The starting design is an 88-residue minibinder that rests its first and fourth helices against a mostly helical surface of the target, a VapC45 PIN like domain-containing protein from Sterolibacteriaceae. All structures here are computed models, and the binding outcomes drawn from them are predictions, not measurements.

Target sequence: MNNASSPDTFTLFVDRDAWSAKLDTALRAAGIPFIAHRDVFAHNTPDEEWLAEAGRRGWLVFTRDQNIRRRPDELKALRDAGVILFALTSGNLSAQETAELAVASWLKITRLAAKTTPPAIFSITRGGEIRRIER

Starting binder sequence: SKSREYNDEIRETINFMYNIIKNEGFSKKAEKVFKELAKQMESGEELPISDYKEIKKKVKALKSDLNEIPLIALYKELIKLLDEKISQ

Predicted starting complex, target first:
């Protein structure tokens, strides 16, 4: 719950499957604070380890929908870490489309994060609609 | 309400775009327009529908000045929000 009383500033945490050079450039140009998994964790870092760190830091996890369909023990690690996670539901977004969607969704992401008690999973559609997923 | 939520989102999106334009120096024309739009929306009060139509016209006139990421993504979002607001 370290980030439950956080101010207006959040940090997006981009996992390896969502990351691209186009997304990285777009987030930087928009002034969106972010951290990429590839920059701070080894690629073989266990999910429970980097999820726990993201939860302690209050990072908002940004990922693809296929990654939220995880084994029960991985879902437990996500819930135990206390993260707020946003998953893209479309499986065929280009890197350009992903970057545009992330930038266009940022303000909605921060508004939802500010009023949400972790843990939480949200989906983001191609059209930019954000919905909470039942646990 | 939905009407107030669209107004808040429009104001916040204009402010977000203004800060990017100002800090990155993309276009002096776009900077001037977005500075004026941010001022117009500053109070948080809803505007007459004709004002949202005029804002949409001004923003669309800047499409070529906003045609690269990240601004093109926010341009599309802002137009979408304005369309939703006008259709109420």
């Amino acid at each position: 719950m370290n980030n439950a009383s956080s101010p207006d500033t959040f940090t997006l945490f981009v996992d390896r499957d969502a990351w691209s050079a186009k997304l990285d450039t777009a987030l930087r140009a928009a002034g969106i604070p972010f951290i990429a998994h590839r920059d701070v964790f080894a690629h073989n870092t266990p999910d429970e380890e980097w999820l726990a760190e993201a939860g302690r830091r209050g990072w908002l996890v940004f990922t693809r929908d296929q990654n939220i369909r995880r084994r029960p023990d991985e879902l437990k690690a996500l819930r135990d870490a206390g993260v707020i996670l946003f998953a893209l539901t479309s499986g065929n977004l280009s890197a350009q489309e992903t970057a545009e969607l992330a930038v266009a969704s940022w303000l909605k992401i921060t508004r939802l994060a500010a009023k949400t008690t972790p843990p939480a999973i949200f989906s983001i559609t191609r059209g930019g609609e954000i919905r909470r997923i039942e646990r | 309400s939905k009407s107030r939520e669209y107004n808040d989102e429009i104001r916040e999106t204009i402010n977000f775009m203004y800060n990017i334009i100002k800090n990155e120096g993309f276009s002096k024309k776009a900077e001037k327009v977005f500075k004026e739009l941010a001022k117009q929306m500053e109070s948080g009060e809803e505007l007459p529908i004709s004002d949202y139509k005029e804002i949409k016209k001004k923003v669309k006139a800047l499409k070529s000045d906003l045609n690269e990421i990240p601004l093109i993504a926010l341009y599309k979002e802002l137009i979408k929000l304005l369309d939703e607001k006008i259709s109420q």

From helix 1, binder F16 lies against a hydrophobic patch formed by target A30, I32, W106 and L107. Binder I20 also meets target A30, while binder E9 and E12 engage target R111. From helix 4, binder I69 touches target A26, A99 and E100, and binder P70, A73 and L74 gather around target V103. Salt bridges join binder K76 to target E100 and binder E77 to target K108. Binder K80 hydrogen-bonds to the backbone of target G127 and sits near the similarly charged target K108.

Each step is compared with the reference, the best design so far, which begins as the starting sequence.

Binder A73, on helix 4, sits against target E100 and V103. What happens when A73Y puts an aromatic ring there?

The mutant is predicted to bind worse, and the reference stays. Y73 reaches target A104 and G127 instead, and the binder shifts. Helix 1 gains hydrogen bonds to target R111, but binder I20 leaves target A30, and binder I69 leaves target A26 and A99. Tyrosine probably cannot fit where the methyl group did without displacing its neighbors.

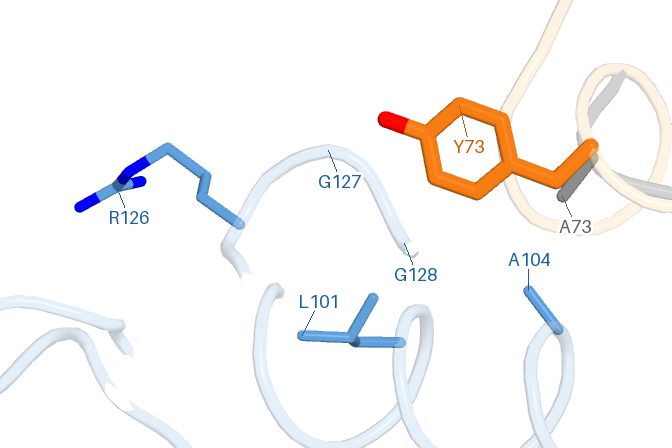
A73Y is shown with the old binder laid onto the new pose, the old side chain in gray, the new one in orange, and target L101, A104, R126, G127 and G128 in blue. Each close-up shows one of several predicted models, with close polar atoms joined by dashes; the discussion ignores those that don't recur across predictions.

The adjacent binder residue, L74, also touches target V103. How does the design fare with the shorter side chain of L74A?

Predicted affinity decreases sharply, so leucine is retained. The mutant cannot be placed reliably on the target, leaving no new contacts to interpret. Alanine may be too short to cover target V103, and removing a large hydrophobic group could also loosen the binder's own packing.

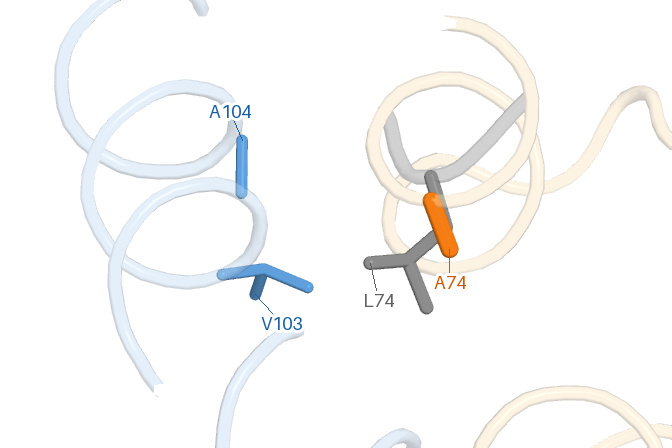
The binder mutation L74A appears beside target V103 and A104.

On helix 1, binder E12 forms a salt bridge with target R111. What does E12D do by keeping the charge and removing a methylene group?

It brings a predicted gain, and the E12D design becomes the reference. D12 makes the same salt bridge, so that contact alone does not explain the difference. One possibility is that the shorter side chain gives up less freedom of movement when it pairs with arginine.

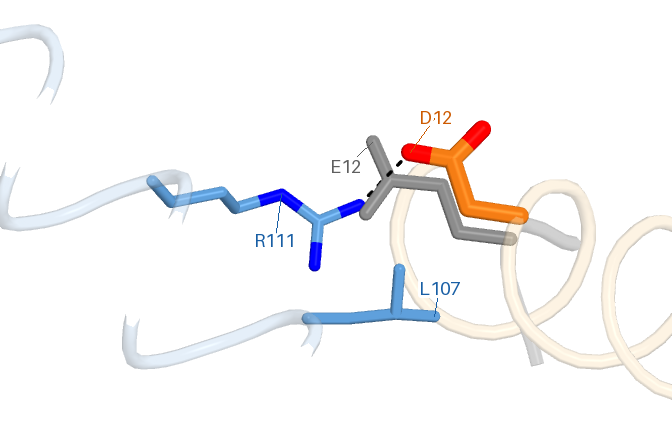
The binder mutation E12D is drawn with target L107 and R111.

Binder F16 spans target A30, I32, W106 and L107. What follows from F16L, which is still hydrophobic but has no ring?

The result is a large predicted loss, and the mutation is dropped. L16 reaches only target L107. On helix 4, binder A73 also loses target V103, and binder K76 loses its salt bridge with target E100. The broad ring seems to cover the patch in a way leucine cannot, and may help seat the other helix too.

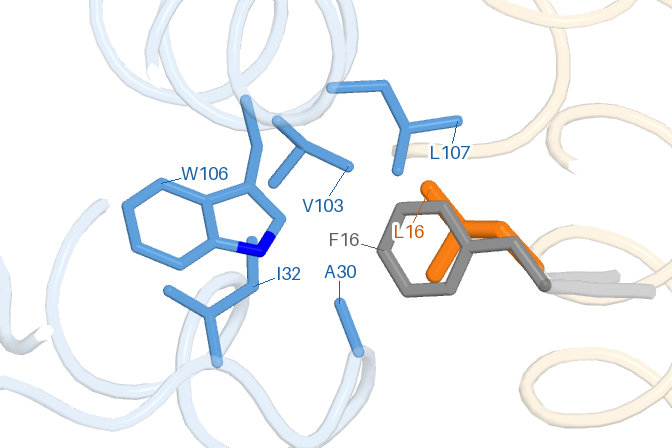
The binder mutation F16L is shown with target A30, I32, V103, W106 and L107.

In the reference, binder E9 lies against target R111 and forms a salt bridge with it, while binder F16 covers the hydrophobic patch. What if E9M and F16L are made together?

The pair is predicted to destabilize the complex greatly and is not kept. The binder adopts another pose, with M9 against target R56 and L16 against target V40, away from the original site. F16L is already costly alone, and removing a salt bridge as well may leave helix 1 too little to hold it in place.

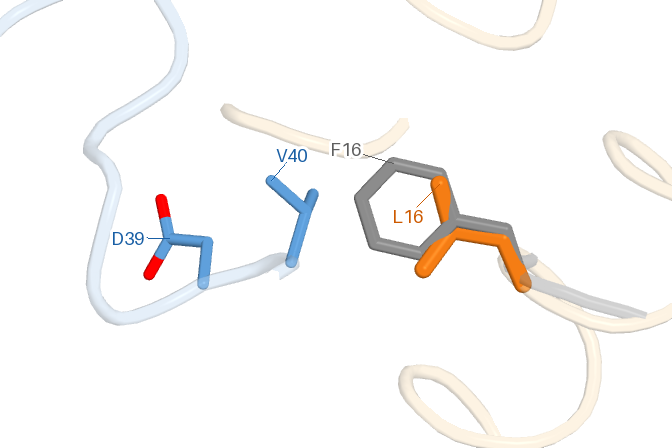
F16L is shown near target D39 and V40, with the old binder laid onto the new pose.

F16Q offers the same patch, target A30, I32, W106 and L107, a polar amide in place of the binder's ring. How does the complex respond?

This mutation is expected to hurt badly, and F16 remains. No trustworthy pose emerges. Glutamine would probably have to give up hydrogen bonds with water to lie on a largely nonpolar surface that offers little in return.

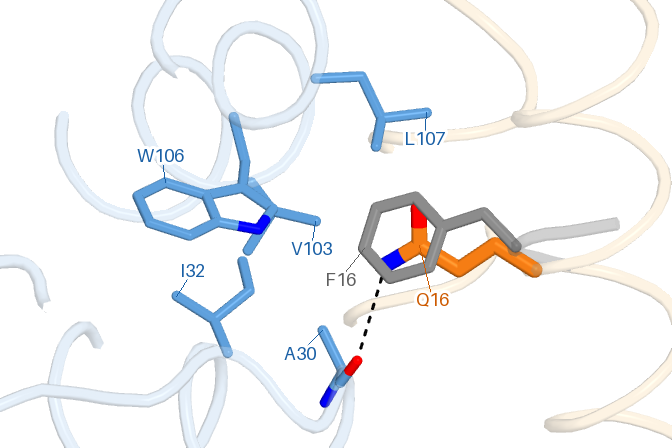
The binder mutation F16Q appears with target A30, I32, V103, W106 and L107.

Binder E9 pairs with target R111, whereas binder S87, in a loop near the chain's end, has no lasting contact with the target. What comes of E9M with S87A?

Predicted affinity decreases, leaving the reference unchanged. The binder sits differently, with M9 against target R56 and A87 still outside the interface. Losing the charge that pairs with target R111 may contribute, but this step does not separate the two mutations.

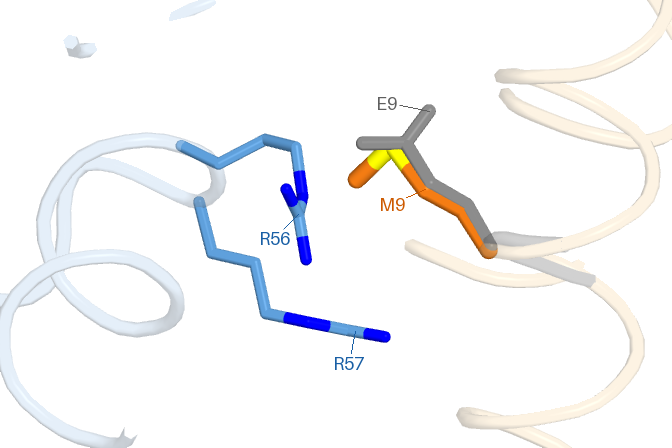
E9M is drawn near target R56 and R57, with the old binder overlaid on the new pose.

Binder I20 lies a helical turn beyond F16 and touches target A30. What is the effect of enlarging it with I20W?

The mutant is predicted to bind far worse and is set aside. Its placement on the target is uncertain, so any explanation is tentative. Target alanine has only a methyl side chain, and a bulky indole so near the target's backbone may keep helix 1 from settling.

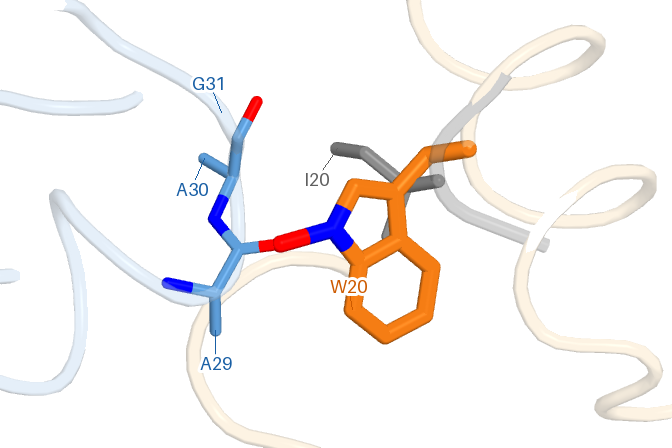
The binder mutation I20W is shown beside target A29, A30 and G31.

Binder R4, early in helix 1, has no regular partner on the target. What happens when R4Q accompanies E9M, which replaces the glutamate lying against target R111?

A large predicted loss follows, and this pair is discarded. In a different pose, binder M9 touches target R56 and makes a backbone hydrogen bond with target R57, while binder Q4 remains unengaged. The new contacts apparently do not make up for leaving the original arrangement, though neither mutation can be blamed individually.

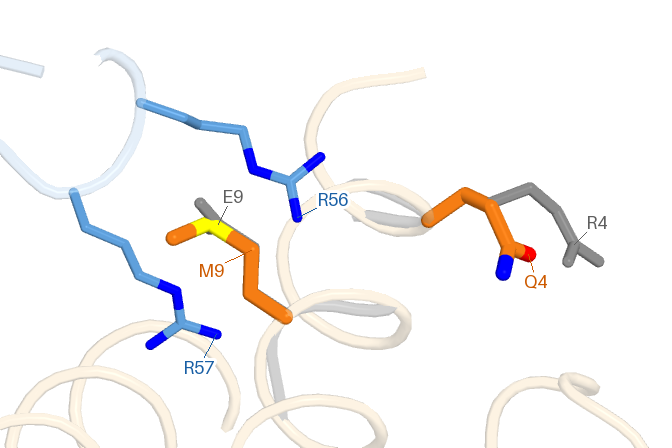
E9M and R4Q are shown with target R56 and R57, the old binder laid onto the new pose.

Farther along helix 1, binder E24 only grazes target A29. How does E24G fare together with E9M, again at the position that pairs with target R111?

The combination is predicted to stabilize the complex, and the reference now carries E9M, E12D and E24G. Binder M9 lies against target R111 without the salt bridge, and G24 makes no lasting contact. Binder I69 gains target Q96, binder P70 gains target A26, and binder K80 is no longer close to the positive charge of target K108.

A small adjustment of helix 4 may thus improve packing and ease repulsion. Neither mutation is tested alone, so the credit belongs to the pair. Since the earlier designs containing E9M all change pose, its value appears to depend on the surrounding sequence.

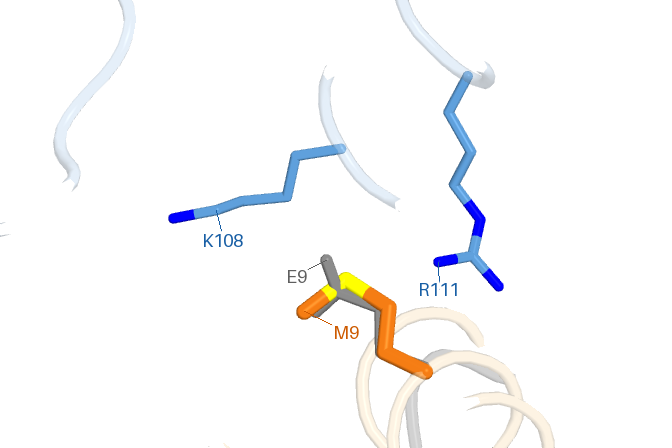
The binder mutation E9M appears beside target K108 and R111.

Binder D51, on helix 3, does not engage the target. What does reversing its charge with D51K do?

Predicted affinity is about the same, and the reference stands. K51 finds no target partner either, and binder I69 loses its contact with target E100 at no evident cost. The charge is probably too far from the interface to matter much.

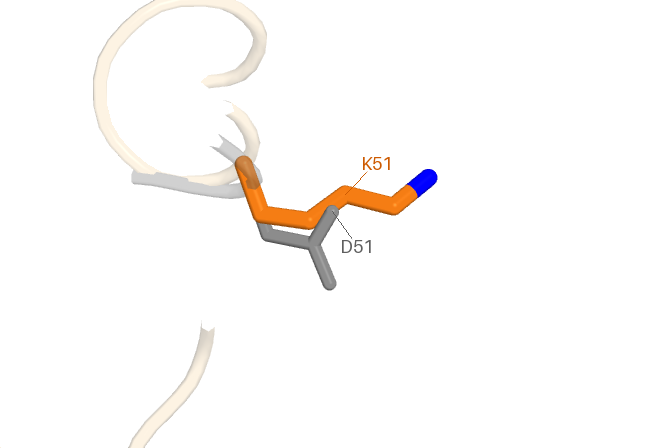
The binder mutation D51K is shown with no target residue close enough to draw.

Binder F16 covers the hydrophobic patch, and binder I20 shares target A30 with it. What if F16I and I20F exchange their side chains?

The exchange is expected to hurt severely and is not adopted. The models offer no dependable pose. Although the mutations are not separated, the result fits the other replacements of F16 and suggests that a ring one turn away cannot substitute for it, even with the overall composition unchanged.

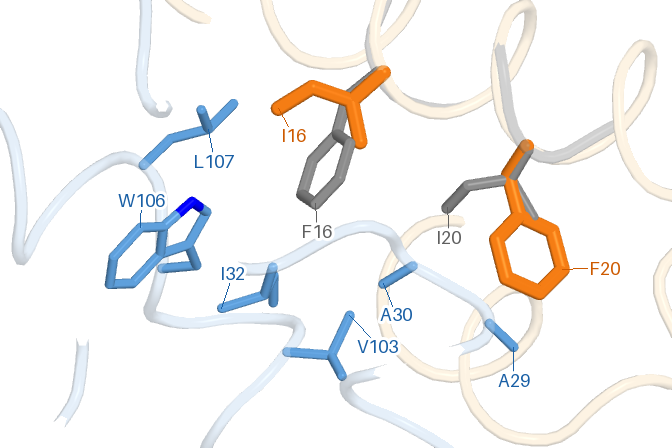
F16I and I20F are laid onto the earlier design's pose, with target A29, A30, I32, V103, W106 and L107.

Binder N7 belongs to helix 1 but makes no consistent contact with the target. How does N7H affect the design?

There is essentially no predicted change, and N7 stays. Histidine also has no target partner. Even on a helix that forms part of the interface, a position outside the contact face seems able to accept a different shape.

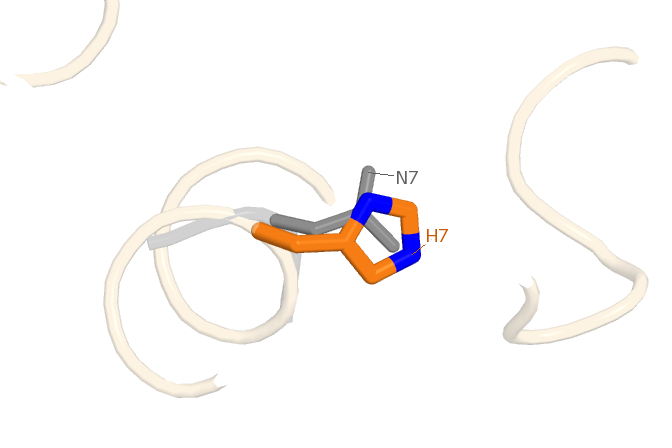
The binder mutation N7H appears without any target residue near enough to include.

Binder M41 sits on helix 2, clear of the target. What results from the shorter, branched side chain of M41V?

The mutant is predicted to bind about as well as the reference and is not carried forward. V41 remains off the interface. Binder M9 gains a contact with target L107, while binder D8 loses a backbone hydrogen bond with target R111. These differences may offset each other or simply be too small to count.

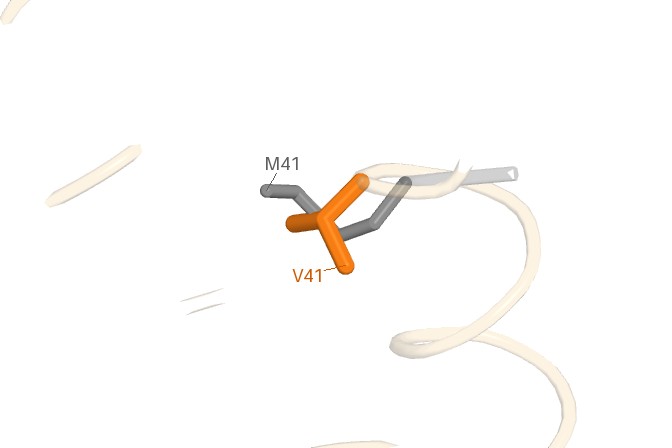
The binder mutation M41V is drawn with no target residue nearby.

Back on helix 4, binder A73 rests on target E100 and V103. What happens when A73E introduces an acidic side chain?

It is predicted to destabilize the complex strongly, so alanine stays. No reliable arrangement is found. Glutamate would likely bring negative charge close to target E100 and crowd target V103. Together with A73Y, this suggests a tight space suited to a small, uncharged residue.

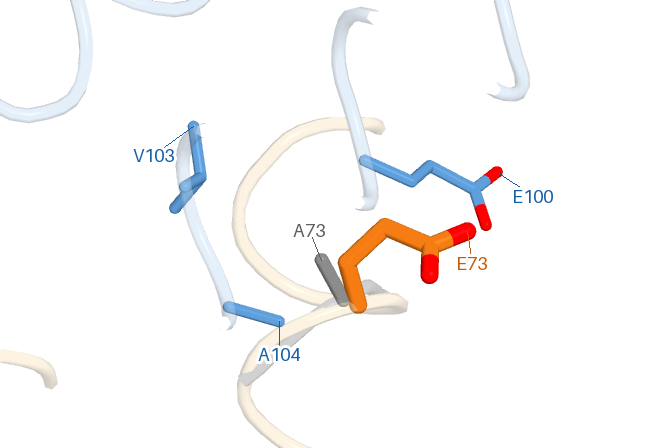
A73E is laid onto the earlier design's pose beside target E100, V103 and A104.

Binder I55, on helix 3, has no sustained contact with the target. How does the smaller, more polar side chain of I55T compare?

Predicted binding is roughly unchanged, and the reference is retained. T55 does not engage the target, although binder I69 loses touch with target E100. As with D51K, that particular contact appears dispensable.

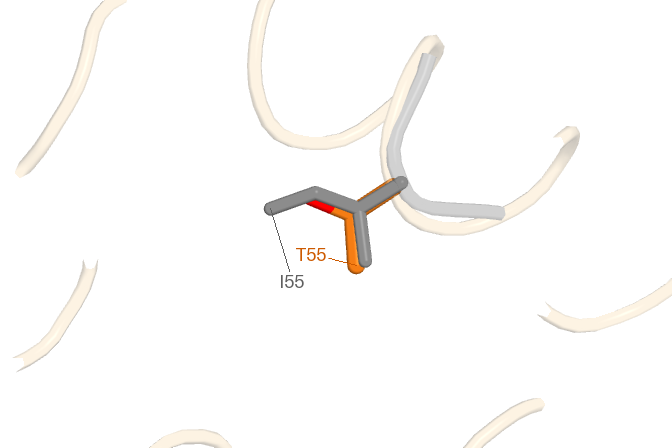
The binder mutation I55T is shown with no target residue in drawing range.

The best design overall carries E9M, E12D and E24G. It is predicted to bind far better than the starting design, and its interface is modeled with confidence.

Final binder sequence: SKSREYNDMIRDTINFMYNIIKNGGFSKKAEKVFKELAKQMESGEELPISDYKEIKKKVKALKSDLNEIPLIALYKELIKLLDEKISQ

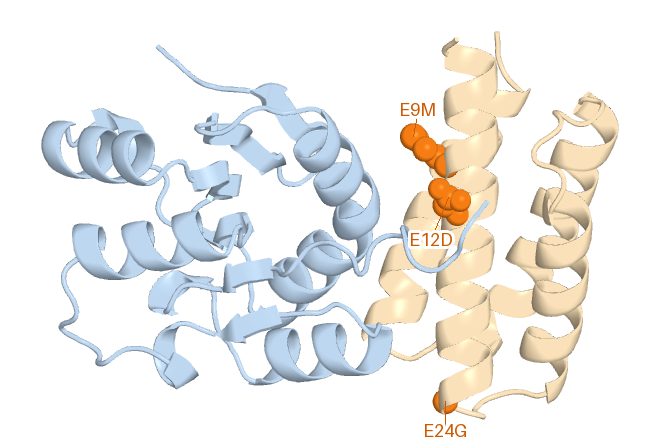
The whole final complex is shown with the target in pale blue, the binder in pale orange, and the side chains that differ from the start as orange spheres.

Against this target, the predictions favor a closely fitted hydrophobic center. Binder position 16 does best with phenylalanine across target A30, I32, W106 and L107, supported by a moderately sized isoleucine at position 20. Around target V103, the favored binder residues are a small alanine at 73 and a larger leucine at 74. Binder I69 and P70 extend this surface toward target A26, though neither is varied here.

Around that center, the models favor complementary charges. Aspartate at binder position 12 is preferred to glutamate opposite target R111. Binder K76 and E77 keep their salt bridges with target E100 and K108, respectively, and binder K80 keeps its hydrogen bond to target G127, with alternatives untested. Methionine at binder position 9 is favored only alongside glycine at 24 among the combinations tried, and single mutations away from the interface make little predicted difference. The predictions argue against replacing or moving the binder's ring at 16, putting a very bulky residue at 20, adding bulk or negative charge at 73, and trimming the leucine at 74.